Interviewer: The target is a bacterial DinB superfamily protein: MPRPKTKTELLSQSTENLDKLNGLINSLSLEEQLRDFETPTMNRNIRDVLAHLHHWHLMFLGWYTEGMDGGRPAIPAKGYNWRTLPDLNREIWKKYQDHSLESIRKAFSNSHAEVTNLVQHHSQEELFERKRYAWTGNNAMAAYIIGVLSSHYVWALKLIKKGKKQKKGGN

The starting binder is a nanobody: QVQLVESGGGLVQPGGRLRLSCAASGFIDYIFVMQWYRQSPGTERELVAAIATSIDNTDYGDSVKGRFTISRDNAKTTVYLEMNSLKPEDTATYYCSALDPEEEYWGRGTQVTVSS

Predicted starting complex, target first:
Amino acid sequence: MPRPKTKTELLSQSTENLDKLNGLINSLSLEEQLRDFETPTMNRNIRDVLAHLHHWHLMFLGWYTEGMDGGRPAIPAKGYNWRTLPDLNREIWKKYQDHSLESIRKAFSNSHAEVTNLVQHHSQEELFERKRYAWTGNNAMAAYIIGVLSSHYVWALKLIKKGKKQKKGGN
Amino acid sequence: QVQLVESGGGLVQPGGRLRLSCAASGFIDYIFVMQWYRQSPGTERELVAAIATSIDNTDYGDSVKGRFTISRDNAKTTVYLEMNSLKPEDTATYYCSALDPEEEYWGRGTQVTVSS
């Protein structure tokens, strides 16, 4: 799926990928939704994958709120940079281990709505002009939004499909 | 599936310059970071440089700051490492790496040798 270049494409691609993700999950029995992947990586199951997506929504919303208020948010997070992303993602994973799939699905749905509502309230230029805001540096705001919505959901779809496809008549 | 192919290594004199390339192929839409690591025999792999693929952010290992520059092409399919003021201690196998939110992908490496 090509990287969105307009507000309309960003919203439509994010909705399409969300619908694919929910459709995949809803096609599984509850038992299958809860079951760990047979050869898991760090994100062992659907709950872990959705919690990861949800937390990245919250991180973006935090950057946005602080940045639009004139602050300088630590991106991606305080004490982390893009090189240490695996360490950050492991800390995120730890944060949600006591949450149910049901509660995470609700939280993810709500945070998706928050980010997309934010997108709807901005013009094409506000989202896609590079260097428009101090907190985004040399980037467009949309670069960050694509990373937590449309592109991120493609990764989630691939991971869940891979985890479910490895059931081939053996253990 | 992401495949990474490094090129541009070779033999160079101290003070010299090299440019390494890493060509990425496969489904790369969700790769968020590409990196260069290096390793000499008997040592651990060491970060050289990292670049985000969707935003304009870079990071460098302390030993190469100011001498090496990581960059990427407009299509985001190739990442470069410009190496200037090379020293014998820069001698290593240089590896390209790509990260998605969970997995690391690695190339096979390219040799850089800095010797008179």

How does it sit?

Designer: The binder's CDR1 lies against the target's helix around Trp155, CDR2 covers target Trp82, Arg83 and Asn139, and CDR3 reaches the target's Thr41 to Asn43 loop. Numbering is sequential along each chain, not an antibody scheme. All structures and binding changes here are computed, not measured.

Interviewer: What does Asp29Arg, in CDR1, do to affinity?

Designer: It lowers predicted affinity sharply. Asp29 has no steady target contact, yet arginine leaves no reliable pose. Contacts don't explain this, though added positive charge may be unwelcome.

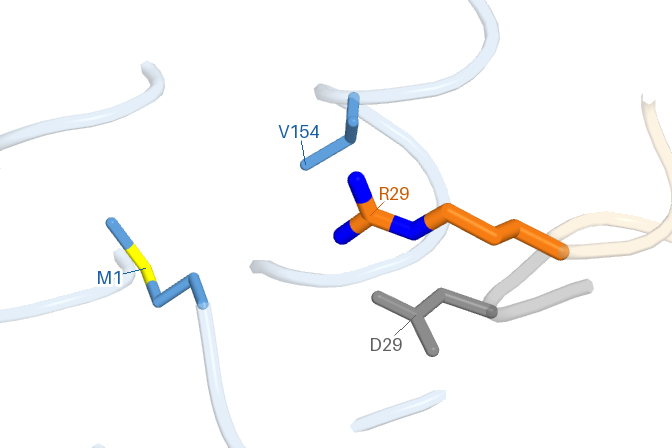
Asp29Arg near target Met1 and Val154, with the old side chain gray, the new orange and target residues blue. These views use one predicted model apiece and draw its polar contacts as dashes; the text follows the consensus of the predictions, so the two can differ.

Interviewer: Would Glu102Asp, in CDR3, bind less well than the starting design?

Designer: No, it is predicted to bind better, and becomes the current lead. Aspartate keeps the hydrogen bonds to target Thr41 and Asn43, gives up Met42 and gains packing on Trp155. The shorter acid probably fits this polar loop more neatly.

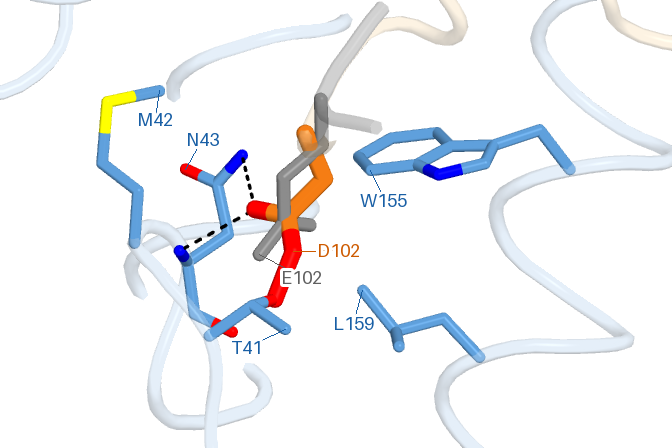
Glu102Asp with target Thr41, Met42, Asn43 and Trp155.

Interviewer: Does Tyr30Thr, in CDR1, bind more tightly than the current lead?

Designer: No, modelled binding is essentially unchanged. Tyrosine rests on target Trp155 and Lys158, threonine on Val154 and Trp155, so the ring seems dispensable. Tyrosine stays.

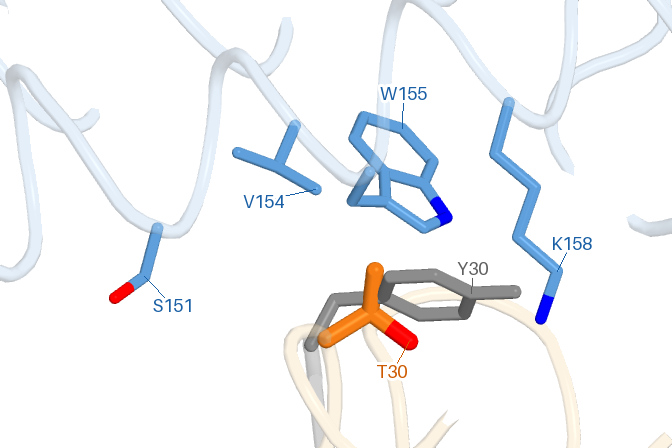
Tyr30Thr with target Val154, Trp155 and Lys158.

Interviewer: How does Pro101Tyr, in CDR3, affect affinity?

Designer: Predicted affinity falls. Both residues touch target Trp155, but tyrosine trades His52 for His152. Proline's compact, rigid ring may shape the loop better.

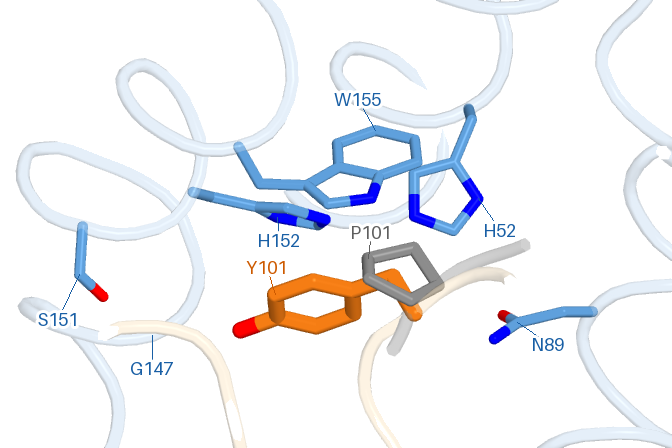
Pro101Tyr with target His52, His152 and Trp155.

Interviewer: Would Glu103Thr, further along CDR3, weaken binding?

Designer: No, it should bind about as well by prediction. Glutamate packs on target Thr41 and threonine only grazes it, while binder Pro101 picks up target His152. The position seems peripheral, and glutamate stays.

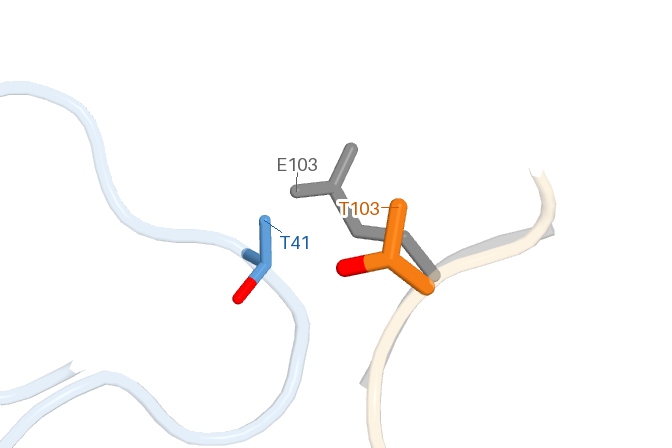
Glu103Thr with target Thr41.

Interviewer: Does Phe32Trp, in CDR1, bind more tightly?

Designer: No, computed binding hardly moves, so the lead stands. The larger ring keeps target Leu85 and adds Trp56 and His152. Binder Pro101 also gains contacts, but binder Asp56 loses a salt bridge to target Arg130, perhaps offsetting the gains.

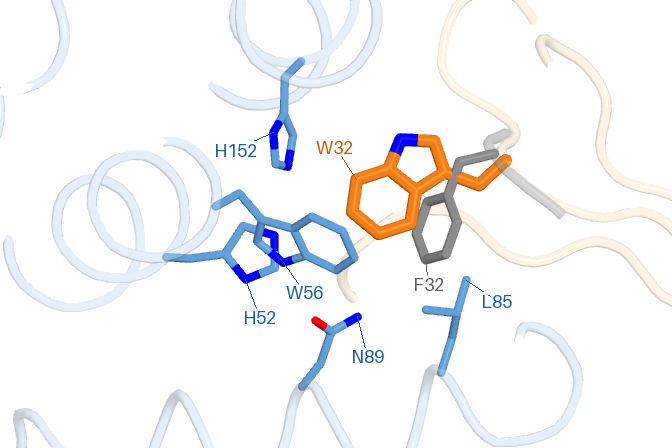
Phe32Trp with target Trp56, Leu85 and His152.

Interviewer: What do Ser54Gly and Asp59Glu together, in CDR2, do to affinity?

Designer: They raise predicted affinity, and both enter the current lead. Glycine keeps the backbone hydrogen bond to target Arg3. Glutamate keeps the Arg83 salt bridge and Asn81 hydrogen bond, with packing shifting from Arg83 to Asn81. Elsewhere, binder Asp29 bonds to target Met1's backbone, and binder Pro101's backbone to target Asn89. Neither mutation can be credited alone.

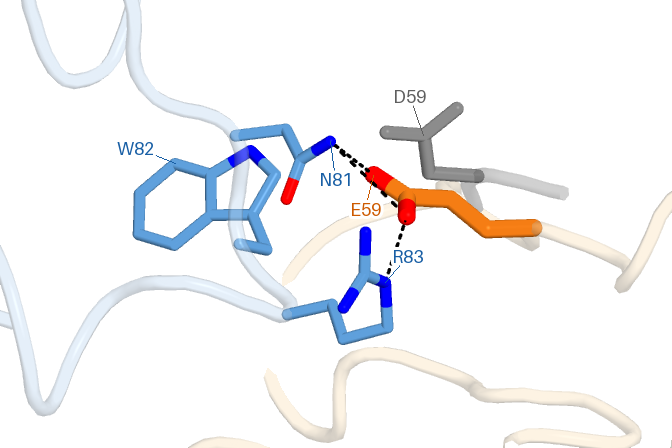
Asp59Glu with target Asn81, Trp82 and Arg83.

Interviewer: Would Asp102Leu bind less well than the current lead?

Designer: Yes, far less well in the prediction, with no dependable pose. Leucine is similar in size to aspartate, but its side chain cannot hydrogen-bond to target Thr41 and Asn43, which suggests those bonds anchor CDR3.

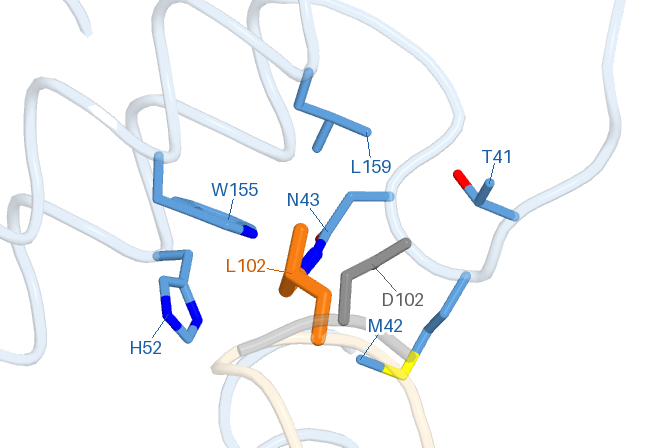
Asp102Leu with target Thr41, Asn43 and Trp155.

Interviewer: Does Tyr30Lys tighten binding?

Designer: No, predicted binding is much weaker. In this lead, tyrosine packs on target Val154, Trp155 and Lys158 and hydrogen-bonds to Lys158; lysine keeps only Trp155. Binder Asp29 swaps target Met1 for a Lys158 salt bridge, and binder Glu59 loses its bond to target Asn81. Since threonine is tolerated, I suspect repulsion from Lys158.

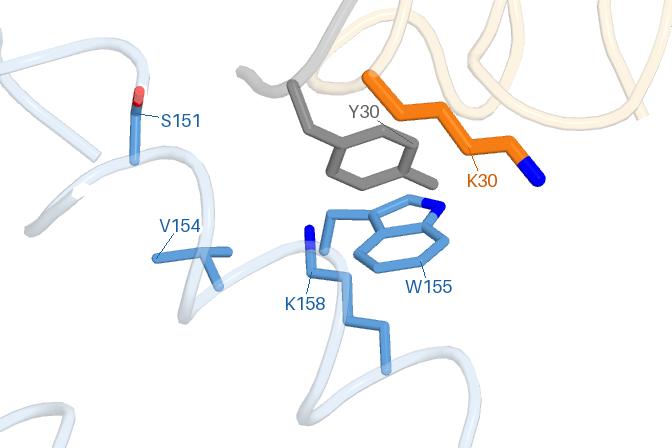
Tyr30Lys with target Val154, Trp155 and Lys158.

Interviewer: And what does Tyr30Ser do?

Designer: Nothing meaningful; predicted affinity holds steady and tyrosine stays. Serine also keeps only target Trp155, and binder Asp29 again lets go of target Met1. That points to lysine's charge or length, rather than lost packing, as its problem.

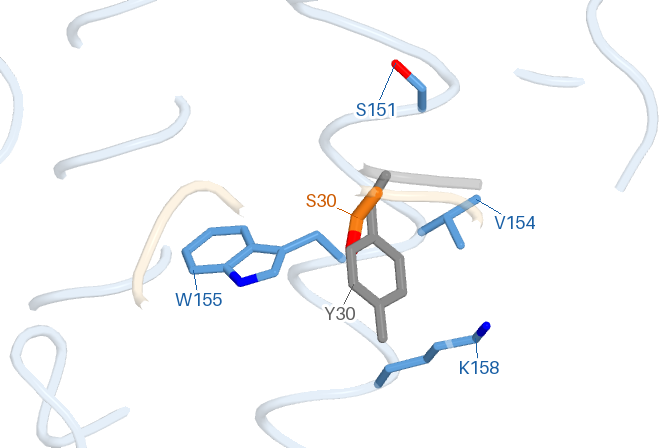
Tyr30Ser with target Val154, Trp155 and Lys158.

Interviewer: Would Leu99Phe, in CDR3, bind less well?

Designer: No, about as well in the model. Phenylalanine extends leucine's contact with target Pro86 to Arg83 and Leu85, while binder Asp29 loses its bond to target Met1. The extra packing brings no evident benefit, so leucine remains.

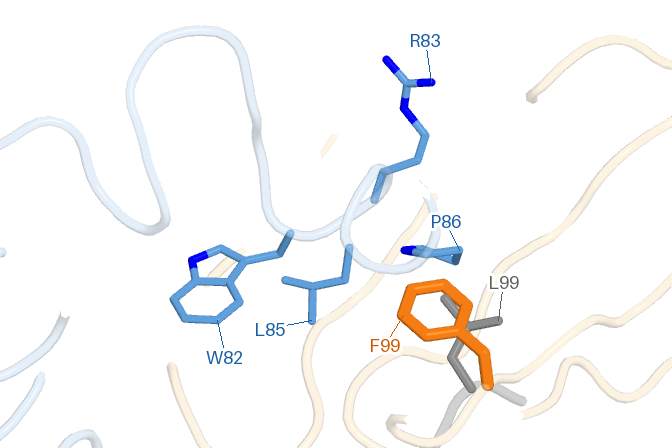
Leu99Phe with target Arg83, Leu85 and Pro86.

Interviewer: Does Pro101Glu bind more tightly?

Designer: No, it is expected to bind more weakly. Glutamate keeps proline's packing on target His52, His152 and Trp155, and hydrogen-bonds to both histidines and Asn89. But neighboring binder Asp102 loses part of its hold on target Asn43, and binder Glu59 stops packing on target Asn81. The new bonds may come at the cost of loop shape.

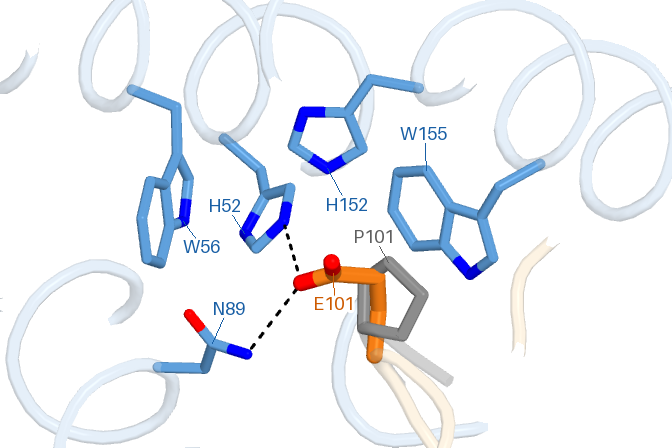
Pro101Glu with target His52, Asn89, His152 and Trp155.

Interviewer: What does Ile55Ala, in CDR2, do to affinity?

Designer: It lowers modelled affinity. Isoleucine nestles among target Trp82, Asn139, Ala143 and Tyr144, whereas alanine just brushes Asn139. Binder Ala52 picks up Trp82, but this largely hydrophobic patch apparently needs the bulk.

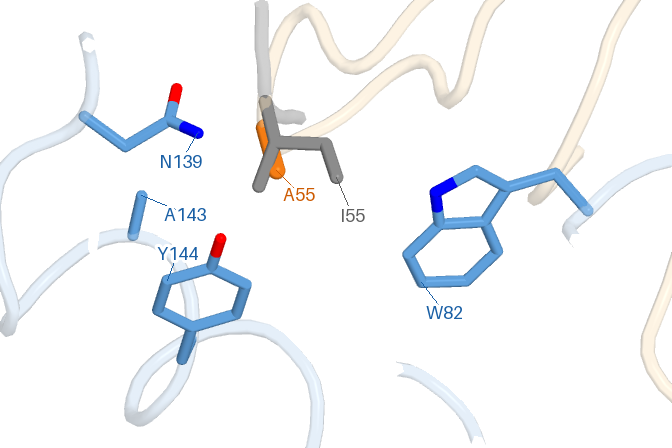
Ile55Ala with target Trp82, Asn139, Ala143 and Tyr144.

Interviewer: Would Gln35Phe, in CDR1, combined with Pro101His bind less well?

Designer: Yes, the prediction is weaker binding. Glutamine scarcely reaches target Arg83, while phenylalanine packs on it and Pro86. Histidine hydrogen-bonds to target His152 and keeps Trp155, but loses His52 and Asn89. Contacts shift elsewhere too. The result fits the other proline replacements, but I can't separate the two mutations.

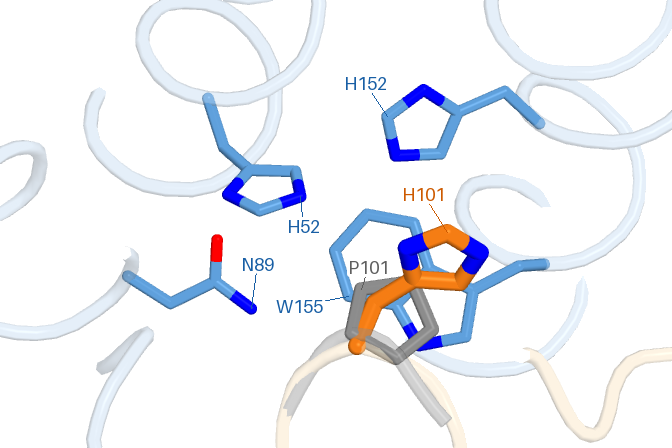
Pro101His with target His52, Asn89, His152 and Trp155.

Interviewer: Does Phe32Asp bind more tightly?

Designer: No, predicted binding is much the same, and phenylalanine stays. Both touch target Leu85. With a small acid and a large aromatic each tolerated, this position seems to contribute little.

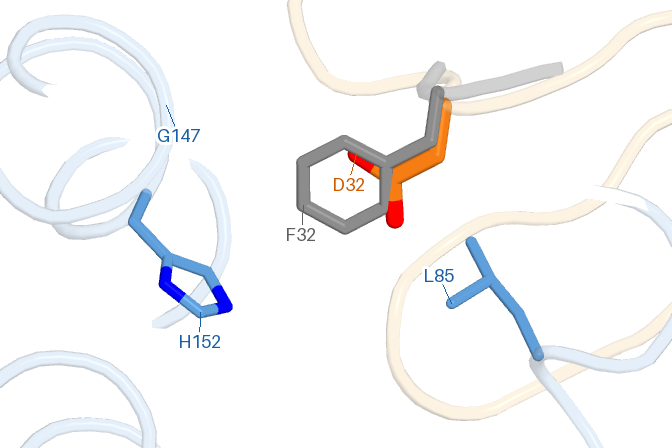
Phe32Asp with target Leu85 and His152.

Interviewer: What does Asn57Trp, in CDR2, do to affinity?

Designer: It raises predicted affinity, and this candidate becomes the current lead. Asparagine touches only target Trp82, while tryptophan spans Asn81, Trp82 and Arg83. Binder Leu99 also reaches Arg83, although binder Asp29 loses target Met1 and binder Glu59 stops packing on Asn81. The broad ring plausibly suits the flat aromatic and arginine surfaces of this loop.

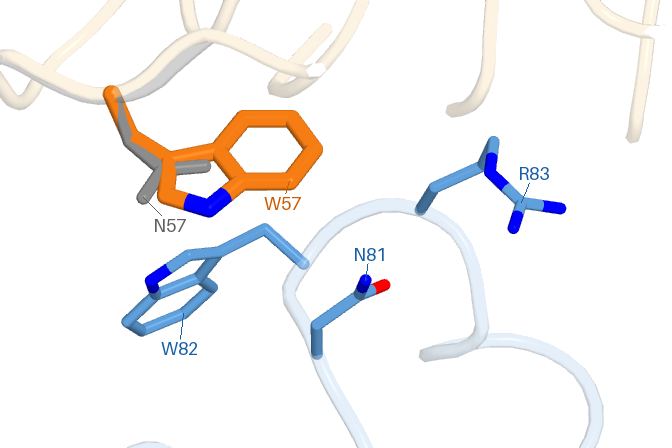
Asn57Trp with target Asn81, Trp82 and Arg83.

Interviewer: Would Glu59Tyr with Leu99Tyr bind less well than that lead?

Designer: Yes, computed binding is weaker. Tyr59 packs on target Arg83 but forfeits the salt bridge and the Asn81 hydrogen bond. Tyr99 keeps target Pro86, adds Leu85 and bonds to the backbone of Trp82 and Arg83. Binder Trp57 loses Asn81, while binder Glu103 gains a salt bridge to target Lys162. Losing the acid at 59 is a plausible cause, but neither mutation is isolated.

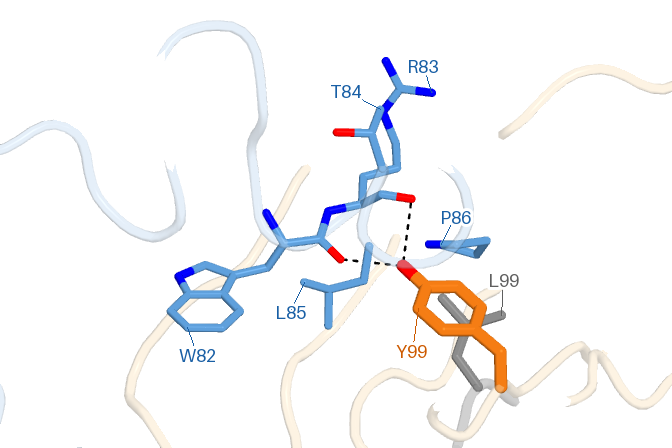
Leu99Tyr with target Trp82, Arg83, Leu85 and Pro86.

Interviewer: Which design comes out best?

Designer: The one carrying Ser54Gly, Asn57Trp, Asp59Glu and Glu102Asp. It is predicted to bind far better than the start, with a confidently modelled interface.

Its sequence is: QVQLVESGGGLVQPGGRLRLSCAASGFIDYIFVMQWYRQSPGTERELVAAIATGIDWTEYGDSVKGRFTISRDNAKTTVYLEMNSLKPEDTATYYCSALDPDEEYWGRGTQVTVSS

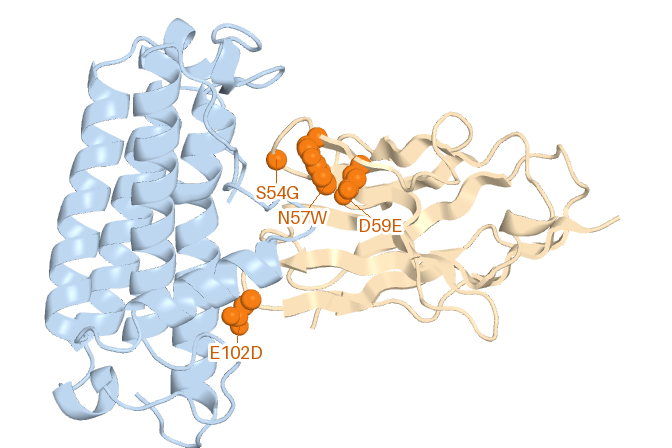
The final complex, with the target pale blue, the binder pale orange and the mutated side chains as orange spheres.

Interviewer: So what does this target want from a binder?

Designer: In CDR2, the predictions favor a bulky hydrophobe at 55 against target Trp82 and Tyr144, a broad aromatic at 57 across target Asn81 to Arg83, and probably an acid at 59 for Arg83. In CDR3, they favor proline at 101 against target Trp155 and a short acid at 102 bonding to target Thr41 and Asn43.

Binder positions 32 and 103 look tolerant, 30 accepts small neutral residues, and 99 takes leucine or phenylalanine. The predictions argue against positive charge at 29 or 30, a hydrophobe at 102, shrinking 55 or replacing the proline, even with a residue that makes more hydrogen bonds.